Student: Which surface does this nanobody cover on its target, a DUF4440 domain-containing protein from Alphaproteobacteria?

Target: MSVDIRPAILEMEQRRCAAMLSNDTRMLEQLLDTRLRFHHATGAVDDKPAYLTKMAAGRIAYVSISWTEEVVTELGKDAAVLTGRMATNVRVDGTEKHLDNRVCEVWSAQSGTWQLVVFQSTPVIQA

Starting nanobody: QVQLVESGGALVQPGGSLRLSCAASGFTSSISAMRWYRQAPGKEREWVAGISAGTGSTSYEDSVKGRFTISRDDARNTVYLQMNSLKPEDTAVYYCAAIRIRRGRILRAYKYWGQGTQVTVSS

Tutor: It covers helical surface, adjoining loops and a strand edge. The structures and binding effects here are computed predictions, not experimental measurements. Numbering runs sequentially along each chain, without an antibody scheme. Residues are the nanobody's unless I assign them to the target, and each variant builds on the incumbent, the best design so far.

Student: What does I106L in CDR3 do?

Tutor: Predicted binding is essentially unchanged, so I106 stays. Either side chain rests against target S66, suggesting that this contact tolerates different branching.

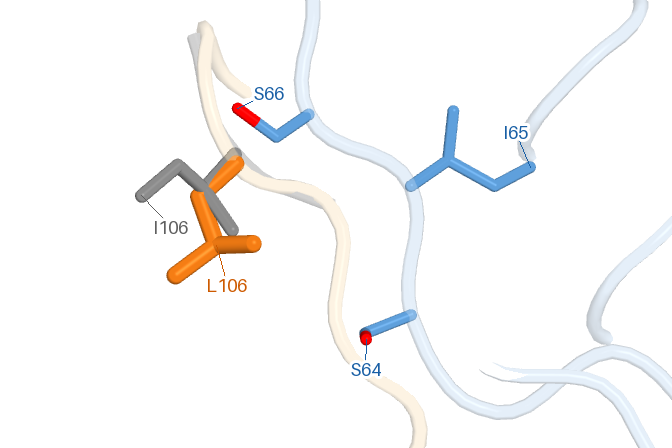
I106L beside target S64, I65 and S66, with the old side chain gray, the new one orange and target residues blue. In every panel, a dashed line is a polar contact in that particular model; the text follows the consensus of the predictions, so the two can differ.

Student: And R35Y+I99W, in CDR1 and CDR3?

Tutor: The pair is predicted to impair binding severely. R35 hydrogen-bonds to target N23 and the backbone of target L21, which I99 grazes. The variant has no reliable placement. Two aromatic rings may crowd this spot while sacrificing arginine's bonds, but their effects can't be separated.

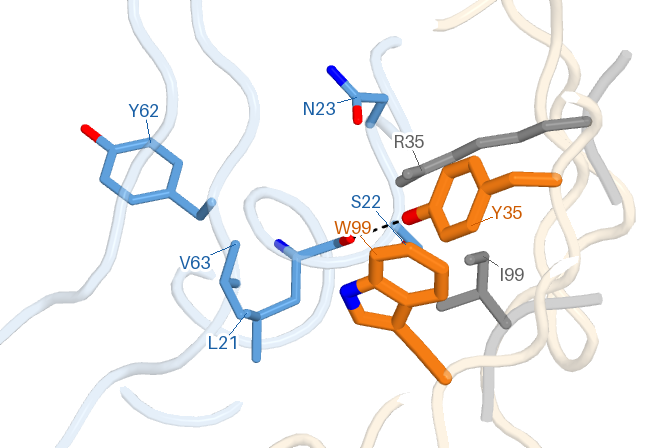
R35Y+I99W near target L21, S22 and N23.

Student: What about S57E in CDR2?

Tutor: Predicted binding falls sharply. S57 hydrogen-bonds to target D24 and the target T25 backbone, whereas the variant yields no trustworthy complex. Glutamate is probably too long here, and brings negative charge toward an aspartate.

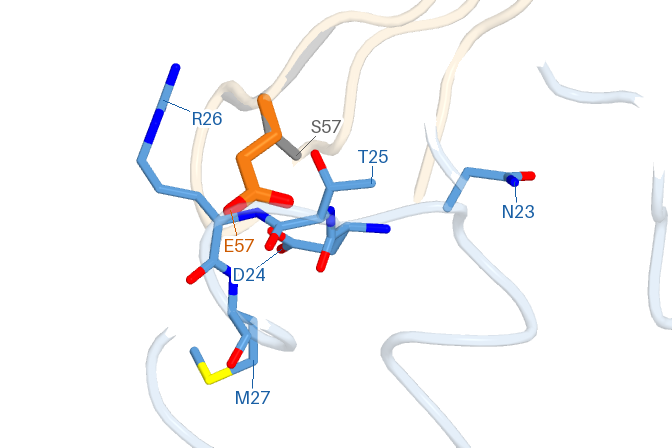
S57E laid onto the earlier pose, near target D24, T25 and R26.

Student: How does G56Q+I101M+L107S fare?

Tutor: It is predicted to impair binding greatly, leaving the pose uncertain. G56 in CDR2 only brushes target R26. In CDR3, I101 covers target A18, L21 and S22, while L107 covers target Q14, C17, A18 and L21. Serine plausibly covers that largely hydrophobic patch poorly, though the other mutations may contribute.

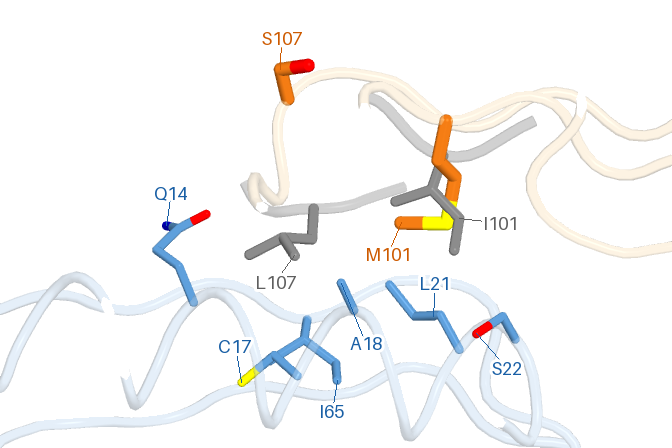
I101M+L107S laid onto the earlier pose, by target C17, A18 and L21.

Student: And S52G+S57T, both in CDR2?

Tutor: A large loss of binding is predicted. Both serines hydrogen-bond to target D24, and no dependable pose emerges for their replacements. Glycine might loosen the loop, or threonine's extra methyl might crowd it.

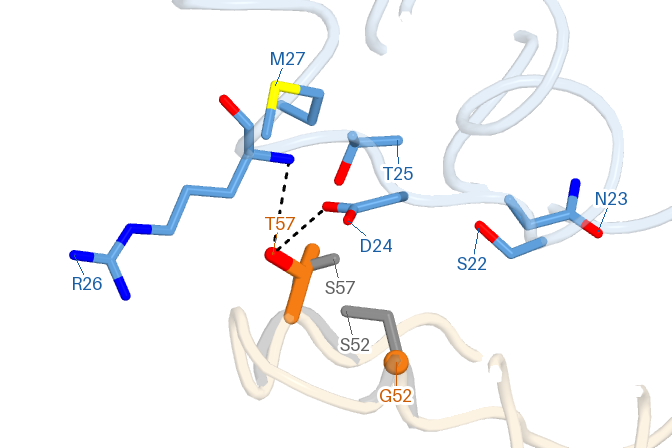
S52G+S57T around target D24 and T25.

Student: What happens with S57Y+R105M+R108H?

Tutor: This is predicted to impair binding heavily, with no clear docking arrangement. In the incumbent's CDR3, R105 pairs backbones with target W67, and R108 leans on target S64. Tyrosine may be too bulky beside target D24, but it isn't tested alone.

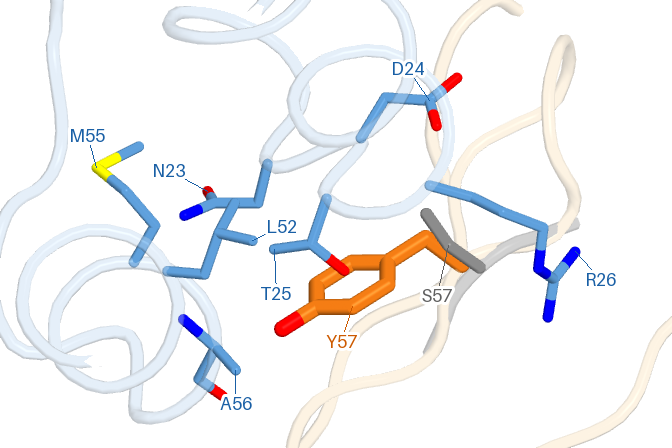
S57Y laid onto the earlier pose, near target N23, D24 and T25.

Student: What does S32D in CDR1 do?

Tutor: It is predicted to improve binding and joins the incumbent. Serine and aspartate both merely skim target S22, and L107 loses its contact with target Q14. The contacts don't explain the gain.

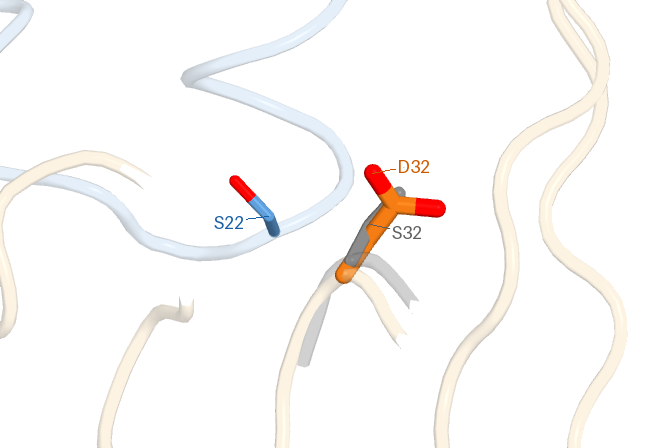
S32D beside target S22.

Student: From there, what about D32Q+S57E?

Tutor: Modelled binding is much weaker, and the pose is unresolved. The variant removes the new aspartate and a serine that bonds to target D24 and T25 and touches target R26. S57E is damaging alone in the starting design, so it could suffice here.

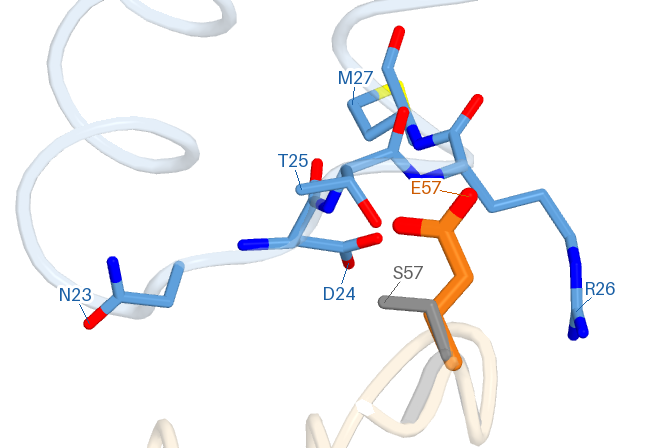
S57E laid onto the earlier pose, alongside target D24, T25 and R26.

Student: And S59L+L107T+R108Y, across CDR2 and CDR3?

Tutor: Together they are predicted to impair binding. L59 adds target N23 to serine's contact with target A56, and Y108 reaches target V63 as well as S64. T107 keeps the backbone bond to target I65 and hydrogen-bonds to target Q14, but gives up target C17 and A18. That lost hydrophobic packing may outweigh the additions.

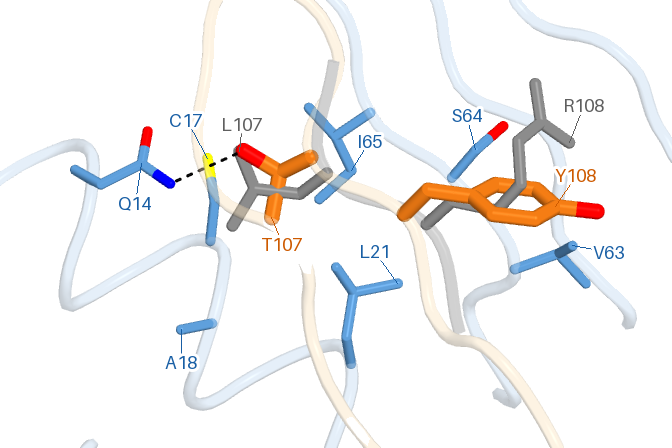
L107T+R108Y among target Q14, L21, V63 and S64.

Student: How about S52G+I99V+L107F?

Tutor: Expected binding drops steeply, and no convincing complex forms. Glycine removes the hydroxyl that bonds to target D24, valine shortens a marginal neighbor of target L21, and phenylalanine puts a rigid ring where leucine fits against the helix. Any of these could contribute.

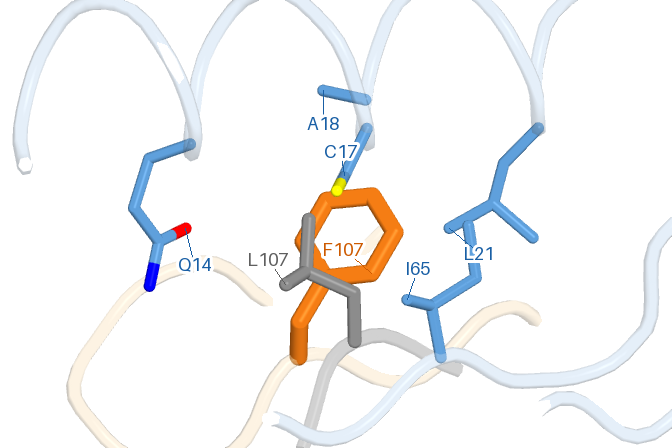
L107F laid onto the earlier pose, facing target C17, A18 and L21.

Student: What comes of R103E+R105Q in CDR3?

Tutor: They are predicted to impair binding badly. In this incumbent, R103 just reaches target Q14 and A18, while R105 bonds to the target W67 backbone and forms a salt bridge with target E70. The variant can't be placed reliably. Making the loop less positive may suit this acidic neighborhood poorly.

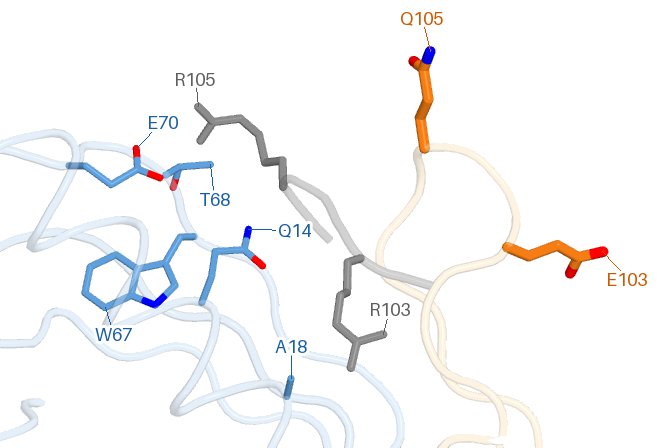
R103E+R105Q laid onto the earlier pose, near target Q14, W67 and E70.

Student: And G54L+I106V?

Tutor: This pair is predicted to improve binding, and both are carried forward. In CDR2, G54 hardly meets target D24, whereas L54 lies against target M27. V106 keeps the contact with target S66. Elsewhere, L107 regains target Q14 and T55 loses a backbone bond to target D24. Leucine against methionine is a plausible hydrophobic gain, though neither mutation is isolated.

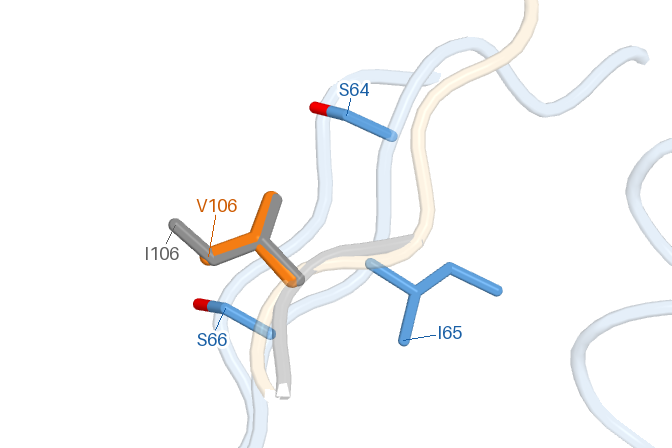
I106V beside target S64, I65 and S66.

Student: What does S52N do?

Tutor: It is predicted to impair binding strongly. Asparagine still hydrogen-bonds to target D24 but loses serine's packing there. A33 leaves target S22, and R35 trades its bonds to target L21 and N23 for one to the target S22 backbone. The larger residue seems to displace neighboring CDR1.

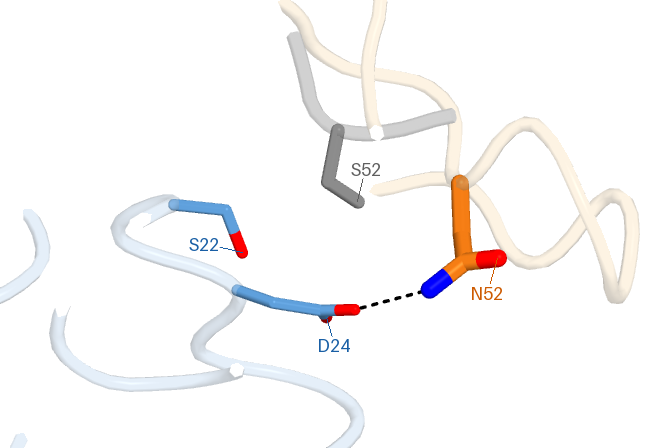
S52N near target S22 and D24.

Student: What about S59Y+R108L?

Tutor: The prediction is far weaker binding. Y59 keeps target A56, adds target N23 and bonds to the target S22 backbone. L108 touches target V63 besides S64, while L107 loses target Q14. These contacts, mostly gains, don't account for so large a decline.

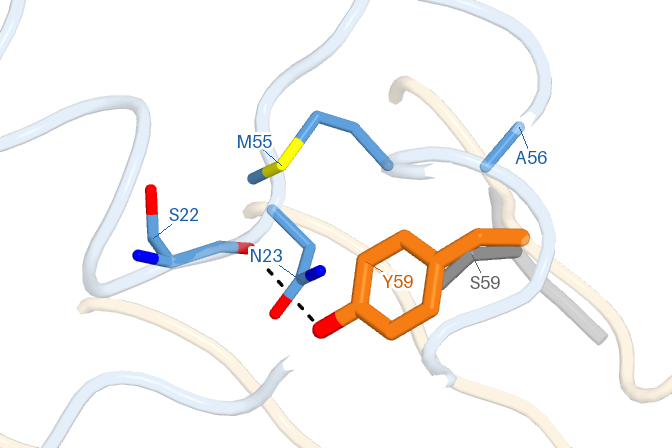
S59Y among target S22, N23, M55 and A56.

Student: And T55M+R105S?

Tutor: That combination is predicted to impair binding severely. T55 in CDR2 hydrogen-bonds to target D24 and R26 and nestles against both and target M27; methionine retains only that last contact. S105 loses arginine's bonds to target W67 and E70, and framework Y60 loses its backbone bond to target A56. The cost may be spread across these sites.

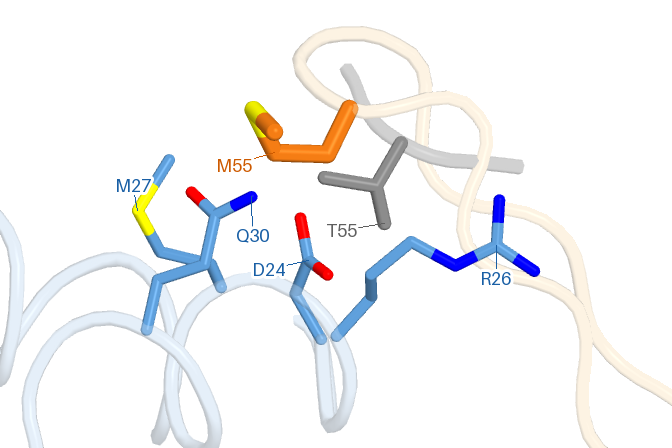
T55M near target D24, R26 and M27.

Student: How does S52A+S57A+L107M fare?

Tutor: It is predicted to improve binding and becomes the incumbent. Both alanines lose the serines' hydrogen bonds but sit against target D24, with A57 also meeting target T25 and R26. Small size therefore seems more important than the hydroxyls. M107 keeps leucine's contacts except target Q14. Framework E44 gains a salt bridge with target R91, while I101 loses target S22 and G104 its bond to target Q14. No single mutation can take the credit.

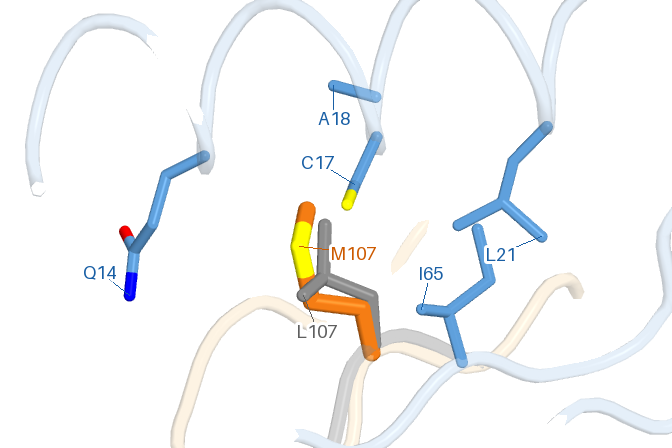
L107M beside target C17, A18, L21 and I65.

Student: What about T55H?

Tutor: Histidine is predicted to impair binding, so threonine stays. Both make the same kinds of contact with target D24, R26 and M27. Nanobody A57 loses target T25, while I101 regains target S22. The ring may nudge the loop, though the contacts offer little explanation.

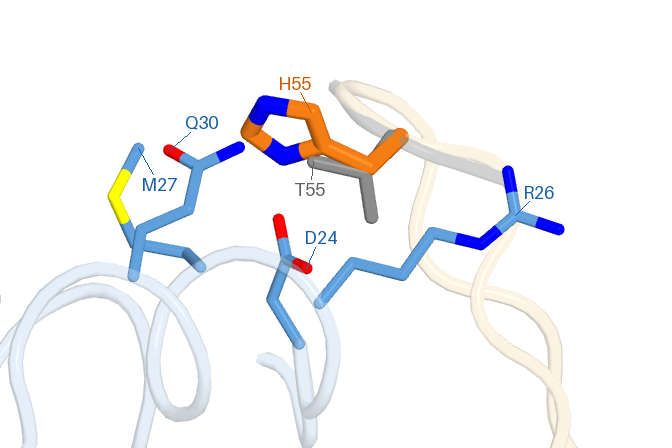
T55H near target D24, R26 and M27.

Student: And R105K?

Tutor: Predicted binding holds about level, and arginine remains. In this incumbent R105 only grazes the target strand, whereas lysine pairs backbones with target W67 and forms a salt bridge with target E70. Those bonds apparently add little here.

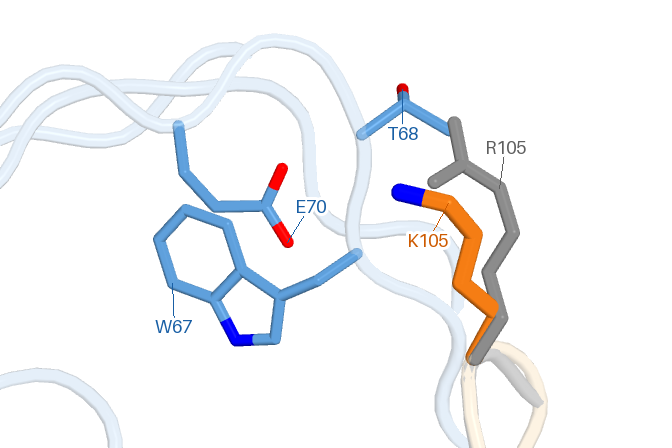
R105K beside target W67, T68 and E70.

Student: Which design comes out best overall?

Tutor: The one carrying S32D+S52A+G54L+S57A+I106V+L107M. It is predicted to bind far better than the start, and its interface is modelled with confidence.

Final nanobody: QVQLVESGGALVQPGGSLRLSCAASGFTSSIDAMRWYRQAPGKEREWVAGIAALTGATSYEDSVKGRFTISRDDARNTVYLQMNSLKPEDTAVYYCAAIRIRRGRVMRAYKYWGQGTQVTVSS

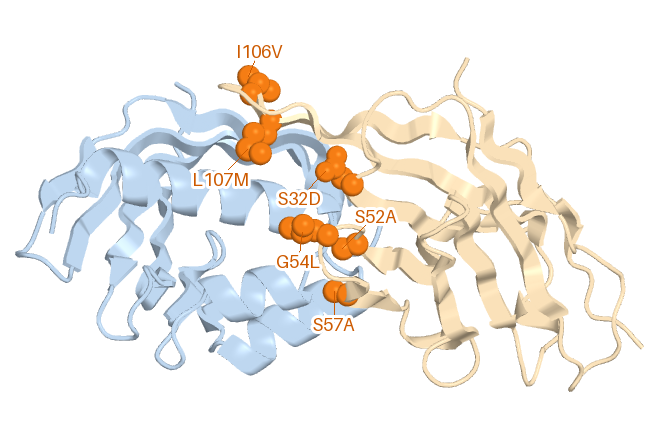
The final complex, with the target pale blue, the nanobody pale orange and side chains that differ from the start as orange spheres.

Student: So what does this target want from a binder?

Tutor: The predictions favor a compact CDR2 around target D24, with alanines at 52 and 57, threonine at 55, and leucine at 54 against target M27. They favor aliphatic or thioether side chains, I101 and M107, over target A18 and L21, while the backbones of 107 and 109 pair with target I65 and V63. Position 106 accepts several aliphatic shapes.

The favored design also keeps R35 bonded to target L21 and N23, with framework support from E44, W47 and Y60. Aspartate at 32 helps for unclear reasons.

The predictions argue against larger residues at 52, 55 and 57, especially N52 and E57. From combinations only, they also disfavor glycine at 52, bulk at 59, small polar or aromatic residues at 107, and a less positive CDR3. Around this surface, fit appears to matter more than extra contacts.